User: The target is a peptidase M15A C-terminal domain-containing protein from an unclassified Sphingomonas, or possibly one domain of it.

Target sequence: MATPALAQSAPGAAEYRAWMGKGPNRVRVRAFEAFLRRFGVAGVLPTQQILRTASAWRTCGTPFEVPPPGTWGRIVPSLRFIRDQVRPRVGPVEAVSGYRNPRLNHCAAGAPQSAHLGFWGVDLVPTTRITRRQLFSRLCALHASATGRSAGFGLGFYTGTRFHVDTKSWRLWGSNNRSGTSPCR

Starting minibinder: MKINAKQFNKIMKEALKTAKDDKDAQEIMKEGKKYYGDDFEYLVDHFKNGGDIEDIDDDDDYEIVEDALLALAVAMPDEDPYELYEKAFDEN

Co-folded model of the target and the binder:
């Protein structure tokens, strides 16, 4: 086999260091981190993970991107929701995808109206042992709760234990990006 | 790219004033000078001296100015500096 189809691992510390050294990325990362501190959500997830773009980053361009500053306010309530509601229910999580610019989103076959285009949320995977059934049960209960409704919790499930969290609007989806395939139905 | 010059100049002036003694803003400004060199300081001084964004007509200089505003906006008293950034760059 010349090249296997990649089950892409997310870019790590070495890729982040290399990317930070390019162009004005260090300036923009420092400003983004100061913004997160000011709004009380620094350290909810590692900055490196929040800035990840897509699983297909090797073929679609950059492994990381600081989103346009006009979008930064959108991630704050989602990070609060992850810290206060998601993590207590499912344990520690890793962010594997955040902002996707339009060109990259198209390359990665993302939905045209993806919340990632606006930096509304992140895709997460649990870092501890949890079954798909446990994950679905706990997050679906959160989504149906008054807390989930008032937060505008957008919850999507993908393959394995990967799931999406945002606070853009209260909605569900499953593997085909439609509510009908959500495990919460 | 359309810029609301009146709004931008007002916001830049306020950002320069509030960032004067802000440690985070000053540290990020140092990173900007490190990467962009003397052009960064020259463009920031332009606004410190009451210069107008309409005096800037080079796309590379606009990028430097945007990053300078980004660094300075960290210090502004507004709870959501991205709204200030969006006001400076007309989205309509």

Every structure and outcome here is a prediction, with nothing measured in a lab.

Does V to L at position 74 of the binder favour or disfavour binding?

Expert: It is predicted to disfavour binding. Binder V74, in helix 4, rests against target A31 and A34, while leucine meets target F35 instead. Binder L70 loses target R28 and A31, and binder P77 loses its backbone hydrogen bond to target R38. The longer side chain may shift how the helix sits here.

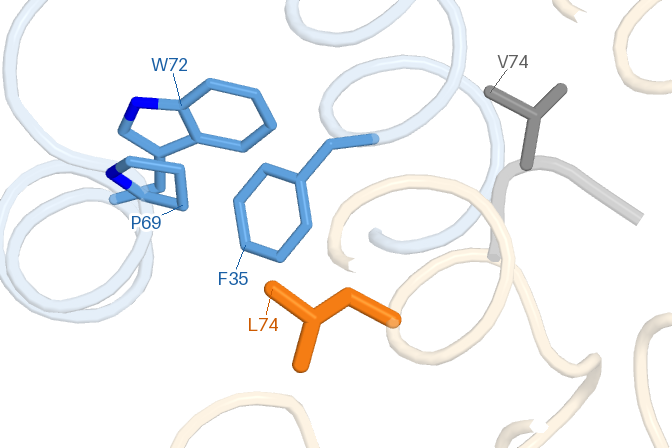
V to L at position 74 near target F35, P69 and W72, with the old binder laid onto the new pose (old side chain gray, new orange, target blue). Here and below, any dashes link polar atoms that lie close in one sampled model; only those that persist from model to model count as bonds in the text.

User: If the incumbent, still the starting design, acquires D to Q at position 24 and Y to L at position 35, which way does binding move?

Expert: Far downward, the prediction says, with no reliable placement for the mutant. In helix 2, binder D24 touches target A34 and forms a salt bridge with R37, while binder Y35 covers target G23 and P24. Losing the charge, the ring or both could be responsible.

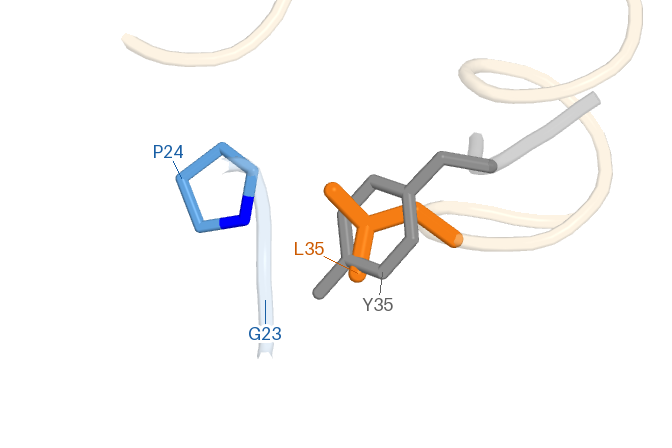
Y to L at position 35, with target G23 and P24.

User: Is E to Q at position 63 expected to enhance or reduce affinity?

Expert: It is expected to reduce it. Binder E63, in helix 4, forms a salt bridge with target R28, which neutral glutamine only grazes. Binder E86 also leaves target G70. The charge may help in this design.

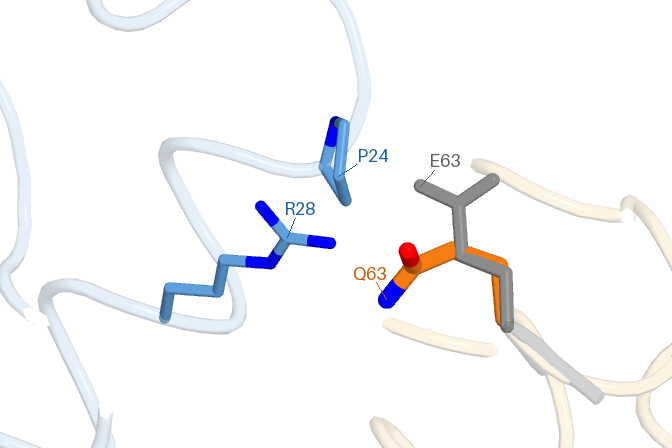
E to Q at position 63, with target P24 and R28.

User: Do E to D at position 31 and E to L at position 79 favour binding?

Expert: They strongly disfavour predicted binding, and the pose becomes uncertain. Binder E31, in helix 2, lies along target R26 and V27, which shorter aspartate may struggle to reach. Binder E79, in a loop, only brushes target R38, but its edit could also contribute.

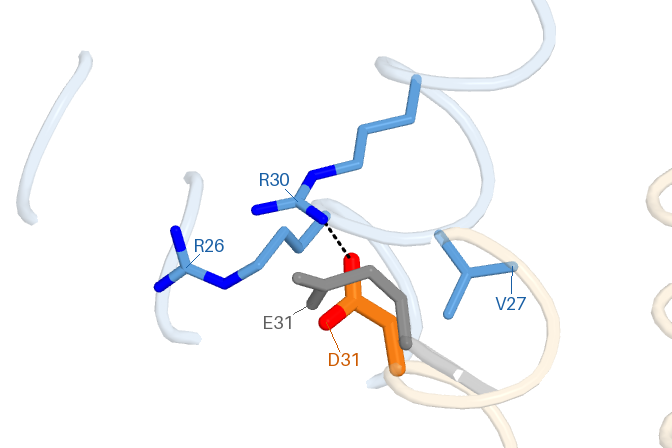
E to D at position 31, with target R26, V27 and R30.

User: Where does binding go with V to L at position 65?

Expert: Sharply upward in the prediction, so this mutant becomes the incumbent. The contacts don't explain it: neither side chain at this helix 4 position steadily touches the target, and binder E63 even loses its salt bridge to target R28. Leucine favours helices more than valine does and may steady the binder's fold.

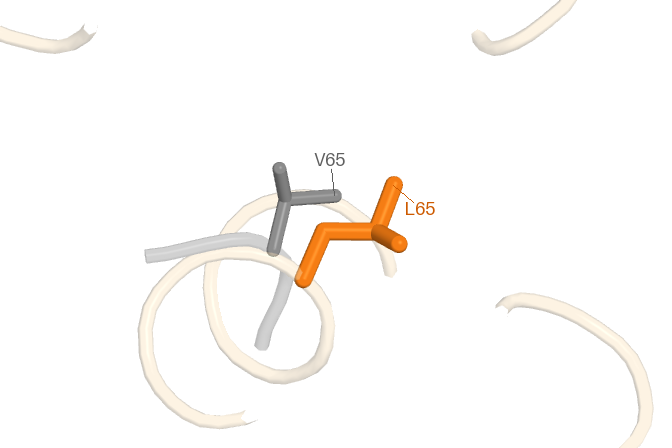
V to L at position 65, with no target residue close enough to draw.

User: Should G to A at position 32 with D to A at position 78 enhance or reduce affinity?

Expert: A large enhancement is expected, and both edits join the incumbent. Binder G32 hardly reaches target V27, whereas alanine sets a methyl against it and may stiffen helix 2. Loop position 78 keeps its backbone hydrogen bond to target R38, which needs no acidic side chain. Binder V74 loses target A31, and binder P77 its bond to target R38. Neither edit can be credited alone.

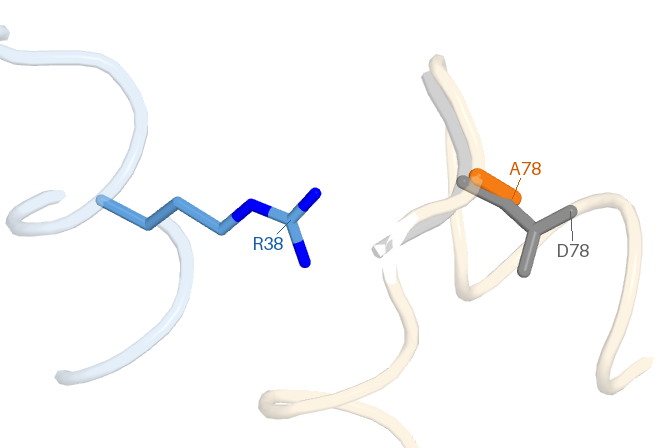
D to A at position 78, with target R38.

User: How do L to H at position 70 and V to T at position 74 bear on binding?

Expert: They are predicted to disfavour it heavily, leaving no trustworthy pose. In helix 4, binder L70 nestles among target R28, A31, P69 and W72, and binder V74 meets target A34. Both replacements are more polar, which probably suits this largely nonpolar patch poorly.

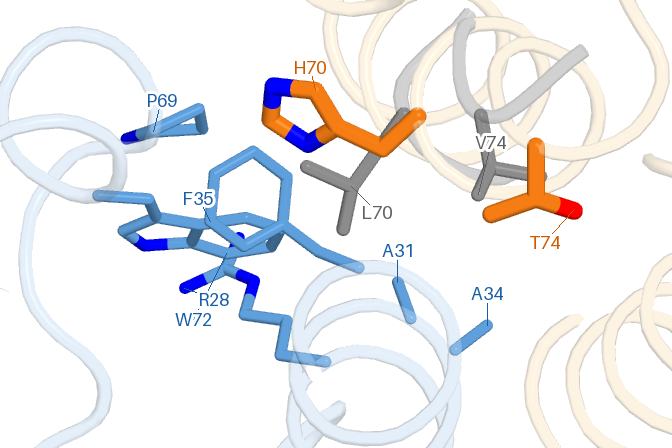
L to H at position 70 and V to T at position 74, with target R28, A31, A34, F35, P69 and W72.

User: Suppose the incumbent takes D to E at position 24 and K to E at position 34. Which way does binding move?

Expert: Steeply downward, as modelled. Binder E24 keeps the salt bridge to target R37 but leaves target A34. Binder position 34, also in helix 2, has no lasting target contact either way. Binder E63 regains target R28, but binder A78 loses its bond to target R38, and binder Y82 trades target P69 and W72 for G73. Either edit might drive this rearrangement.

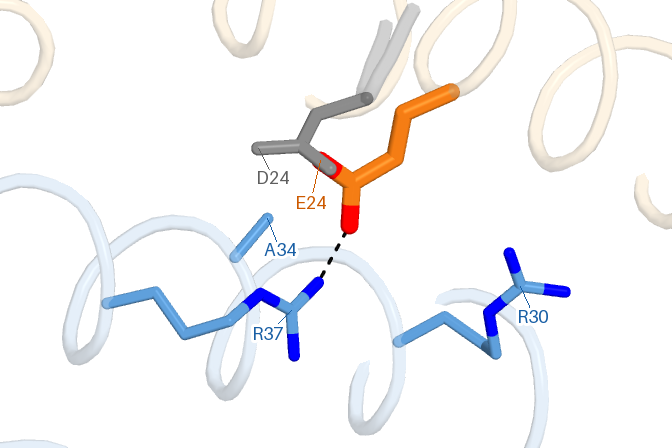
D to E at position 24, with target R30, A34 and R37.

User: Is M to I at position 76 expected to enhance or reduce affinity?

Expert: It is expected to do neither, so M76 stays. This binder loop residue bonds to target R38 through its backbone, which isoleucine can do too.

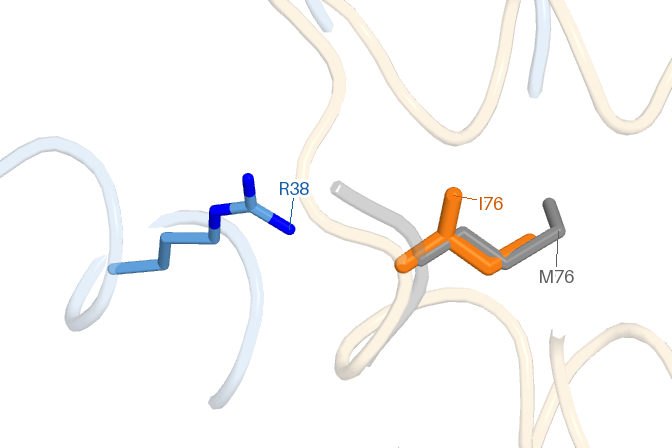
M to I at position 76, with target R38.

User: Do A to V at position 68 and V to L at position 74 favour binding?

Expert: They strongly disfavour it in the prediction. Binder position 68, in helix 4, has no steady hold on the target before or after. Binder L74 swaps target A34 for F35 and keeps the backbone bond to R38. Binder A32, L70 and Y82 lose target V27, R28 and F35, respectively. Branched valine might disturb the helix, though its effect is not isolated.

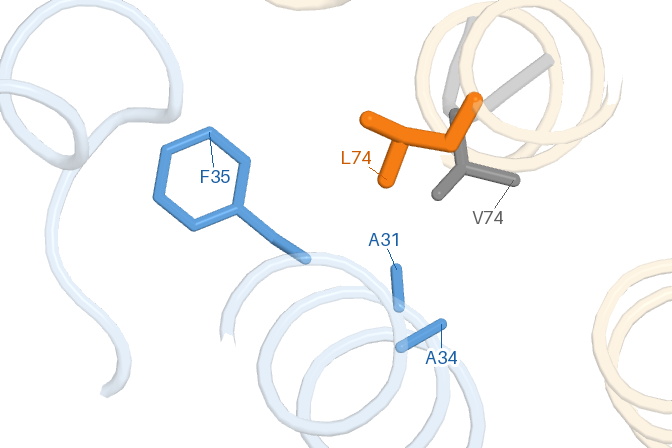
V to L at position 74, with target A31, A34 and F35.

User: Which way does binding move with D to E at position 24 and V to L at position 74?

Expert: It is predicted to stay about flat, and the incumbent stands. Both binder residues keep their contacts, including target A34. Binder E24 adds a salt bridge to target R38, and binder L74 leans on that arginine while binder P81 leaves it. Both longer side chains can apparently be accommodated, which casts suspicion on K to E at position 34 in the earlier pair.

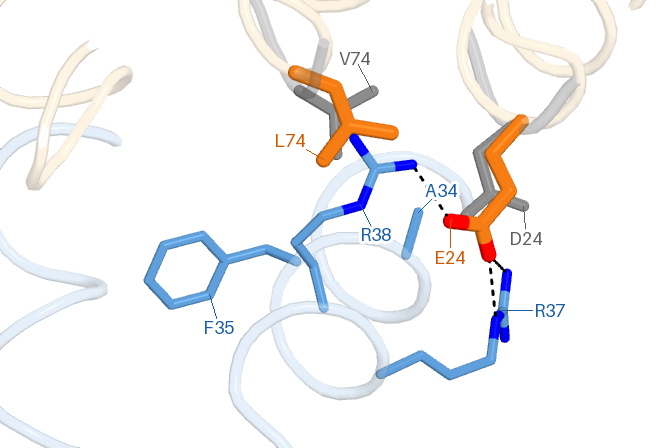
V to L at position 74 and D to E at position 24, with target A34, F35, R37 and R38.

User: What is expected of affinity with I to G at position 11 and V to L at position 74?

Expert: A large reduction is expected. Binder position 11, in helix 1, stays off the interface, but glycine could weaken the fold. Binder L74 moves from target A34 to A31 and W72. Binder A78 and E86 lose their hydrogen bonds to target R38 and G70, respectively. Since leucine is sometimes tolerated, glycine is the likelier cause.

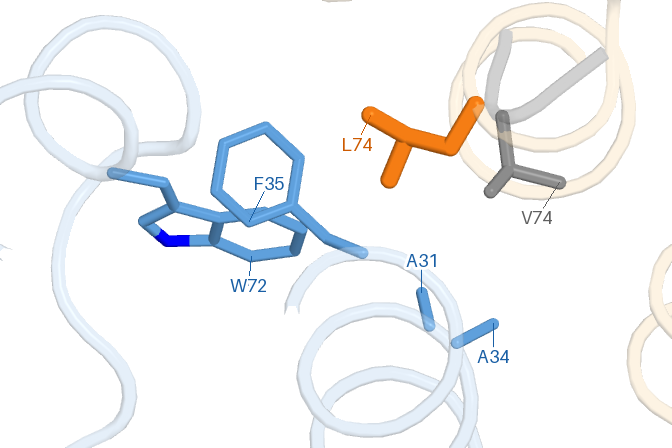
V to L at position 74, with target A31, A34, F35 and W72.

User: Do E to Q at position 63 and V to L at position 74 favour or disfavour binding?

Expert: They do neither, by the prediction, so neither is kept. Binder E63 only skims target P24 and R28 in the incumbent, so glutamine probably has little to lose. Binder L74 keeps target A34 and adds side-chain contact with F35 and R38. Binder D22 and D24 gain salt bridges to target R38, while binder M76, A78 and P81 let go of it. An edit's cost seems to depend on the design around it.

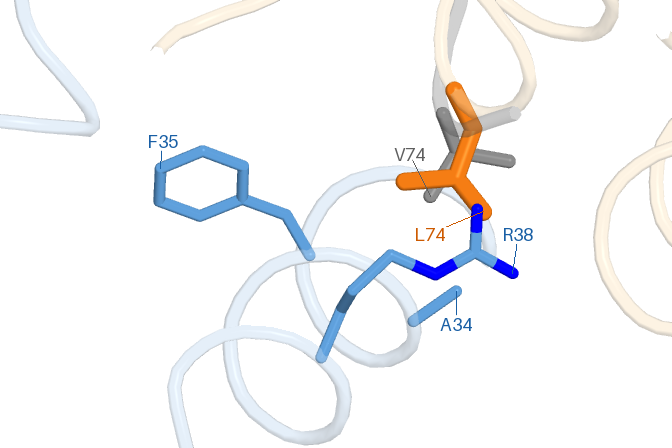
V to L at position 74, with target A34, F35 and R38.

User: If the incumbent gains A to M at position 32 and Y to S at position 35, where does binding go?

Expert: Far down in the prediction, with no dependable pose. Methionine may crowd target V27, where binder A32 fits, and serine cannot cover target G23 and P24 as the ring of binder Y35 does. Either could account for it.

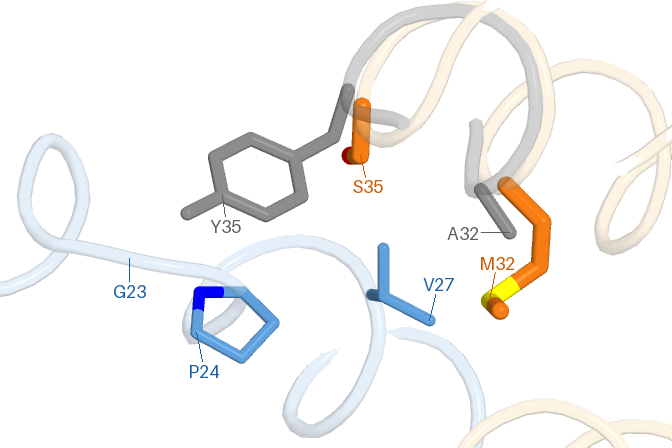
Y to S at position 35 and A to M at position 32 near target G23, P24 and V27, with the mutant laid onto the earlier design's pose.

User: Are D to Q at position 24 and V to A at position 74 likely to enhance or reduce affinity?

Expert: They are expected to reduce it greatly. Binder Q24 still touches target A34, but the salt bridge to R37 becomes a neutral hydrogen bond. Binder A74 keeps its backbone bond but no longer reaches target A34. Binder I28, P81 and E86 also lose contacts, although E63 regains its salt bridge to target R28. Lost charge and lost bulk may both matter.

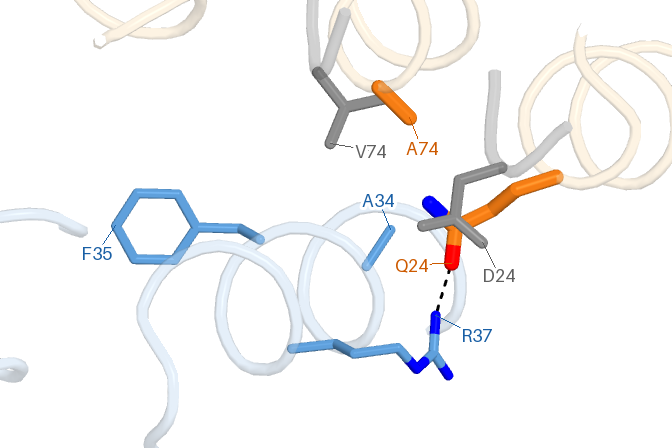
D to Q at position 24 and V to A at position 74, with target A34, F35 and R37.

User: Does E to W at position 31 favour binding?

Expert: It is predicted to disfavour binding strongly. Binder W31 keeps target R26 but exchanges V27 for R30, and binder E86 loses its hydrogen bond to the backbone of target G70. As the aspartate mutant also fares badly, glutamate's length and shape may matter, beyond its charge.

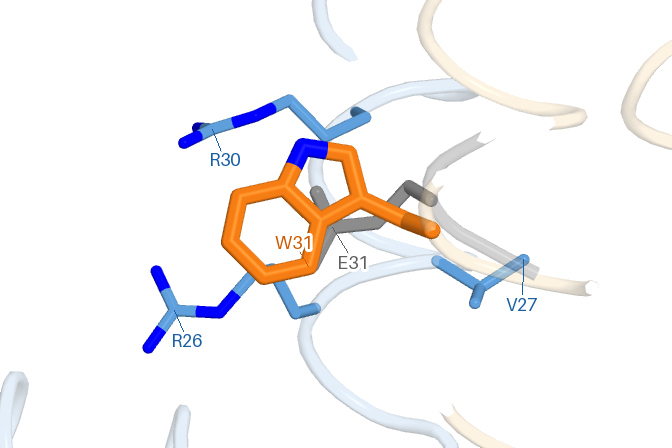
E to W at position 31, with target R26, V27 and R30.

User: Where would A to L at position 32 and D to G at position 80 take binding?

Expert: A long way down, as computed, and the mutant has no convincing placement. Leucine, like methionine, may be too large beside target V27. Binder D80 makes only glancing contact with target F35 and G73, but glycine could loosen its loop, so the cause is unresolved.

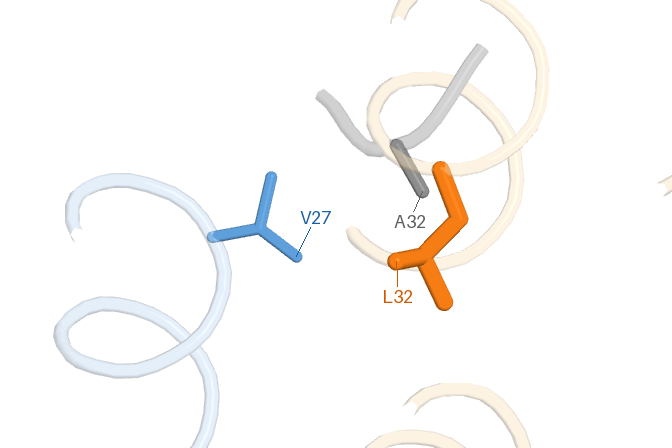
A to L at position 32, with target V27.

User: Do Y to M at position 35 and A to Q at position 75 enhance or reduce affinity?

Expert: They are expected to reduce it substantially. Binder M35 retains target G23 but loses P24, while binder position 75, in helix 4, just brushes target R38 either way. Rings stack well against proline, so losing tyrosine is a plausible cause, though it is never changed alone.

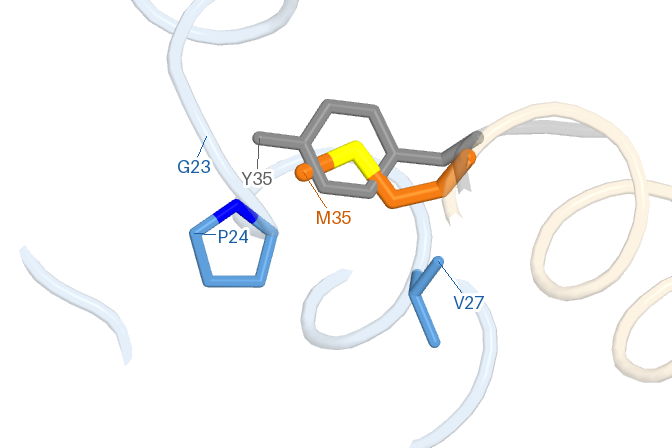
Y to M at position 35, with target G23, P24 and V27.

User: Which design is best overall, and what does this target want?

Expert: The best carries V to L at position 65, G to A at position 32 and D to A at position 78. It is predicted to bind far better than the start, with a confidently modelled interface.

Final sequence: MKINAKQFNKIMKEALKTAKDDKDAQEIMKEAKKYYGDDFEYLVDHFKNGGDIEDIDDDDDYEILEDALLALAVAMPAEDPYELYEKAFDEN

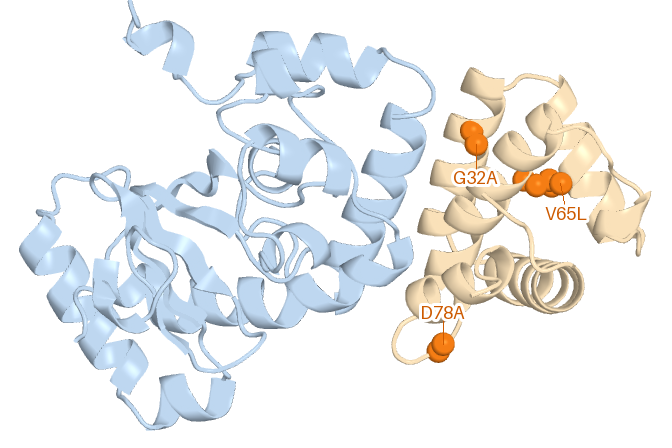
The whole final complex, target pale blue and binder pale orange, with side chains that differ from the start as orange spheres.

The predictions favour a nonpolar centre, with binder I28 against target R30 and A31, L70 reaching target P69 and W72, and V74 on target A34. Leucine at 74 is at best neutral. Along binder helix 2, they favour an acid at 24 for target R37, glutamate at 31 along target R26 and V27, small alanine at 32, and tyrosine at 35 over target G23 and P24.

Binder D67 pairs with target R28, and the backbone at 74, 76 and 78 holds target R38. In helix 5, binder P81, Y82 and Y85 cover target F39, F35 and P69, while E86 bonds to target G70, though these positions go untested. Away from the interface, leucine is favoured at binder position 65.

The predictions argue against tryptophan at 31 and, less certainly because those edits come in pairs, against polar residues at 70 and 74, a neutral 24, bulk at 32, losing the ring at 35, and glycine at 11 or 80.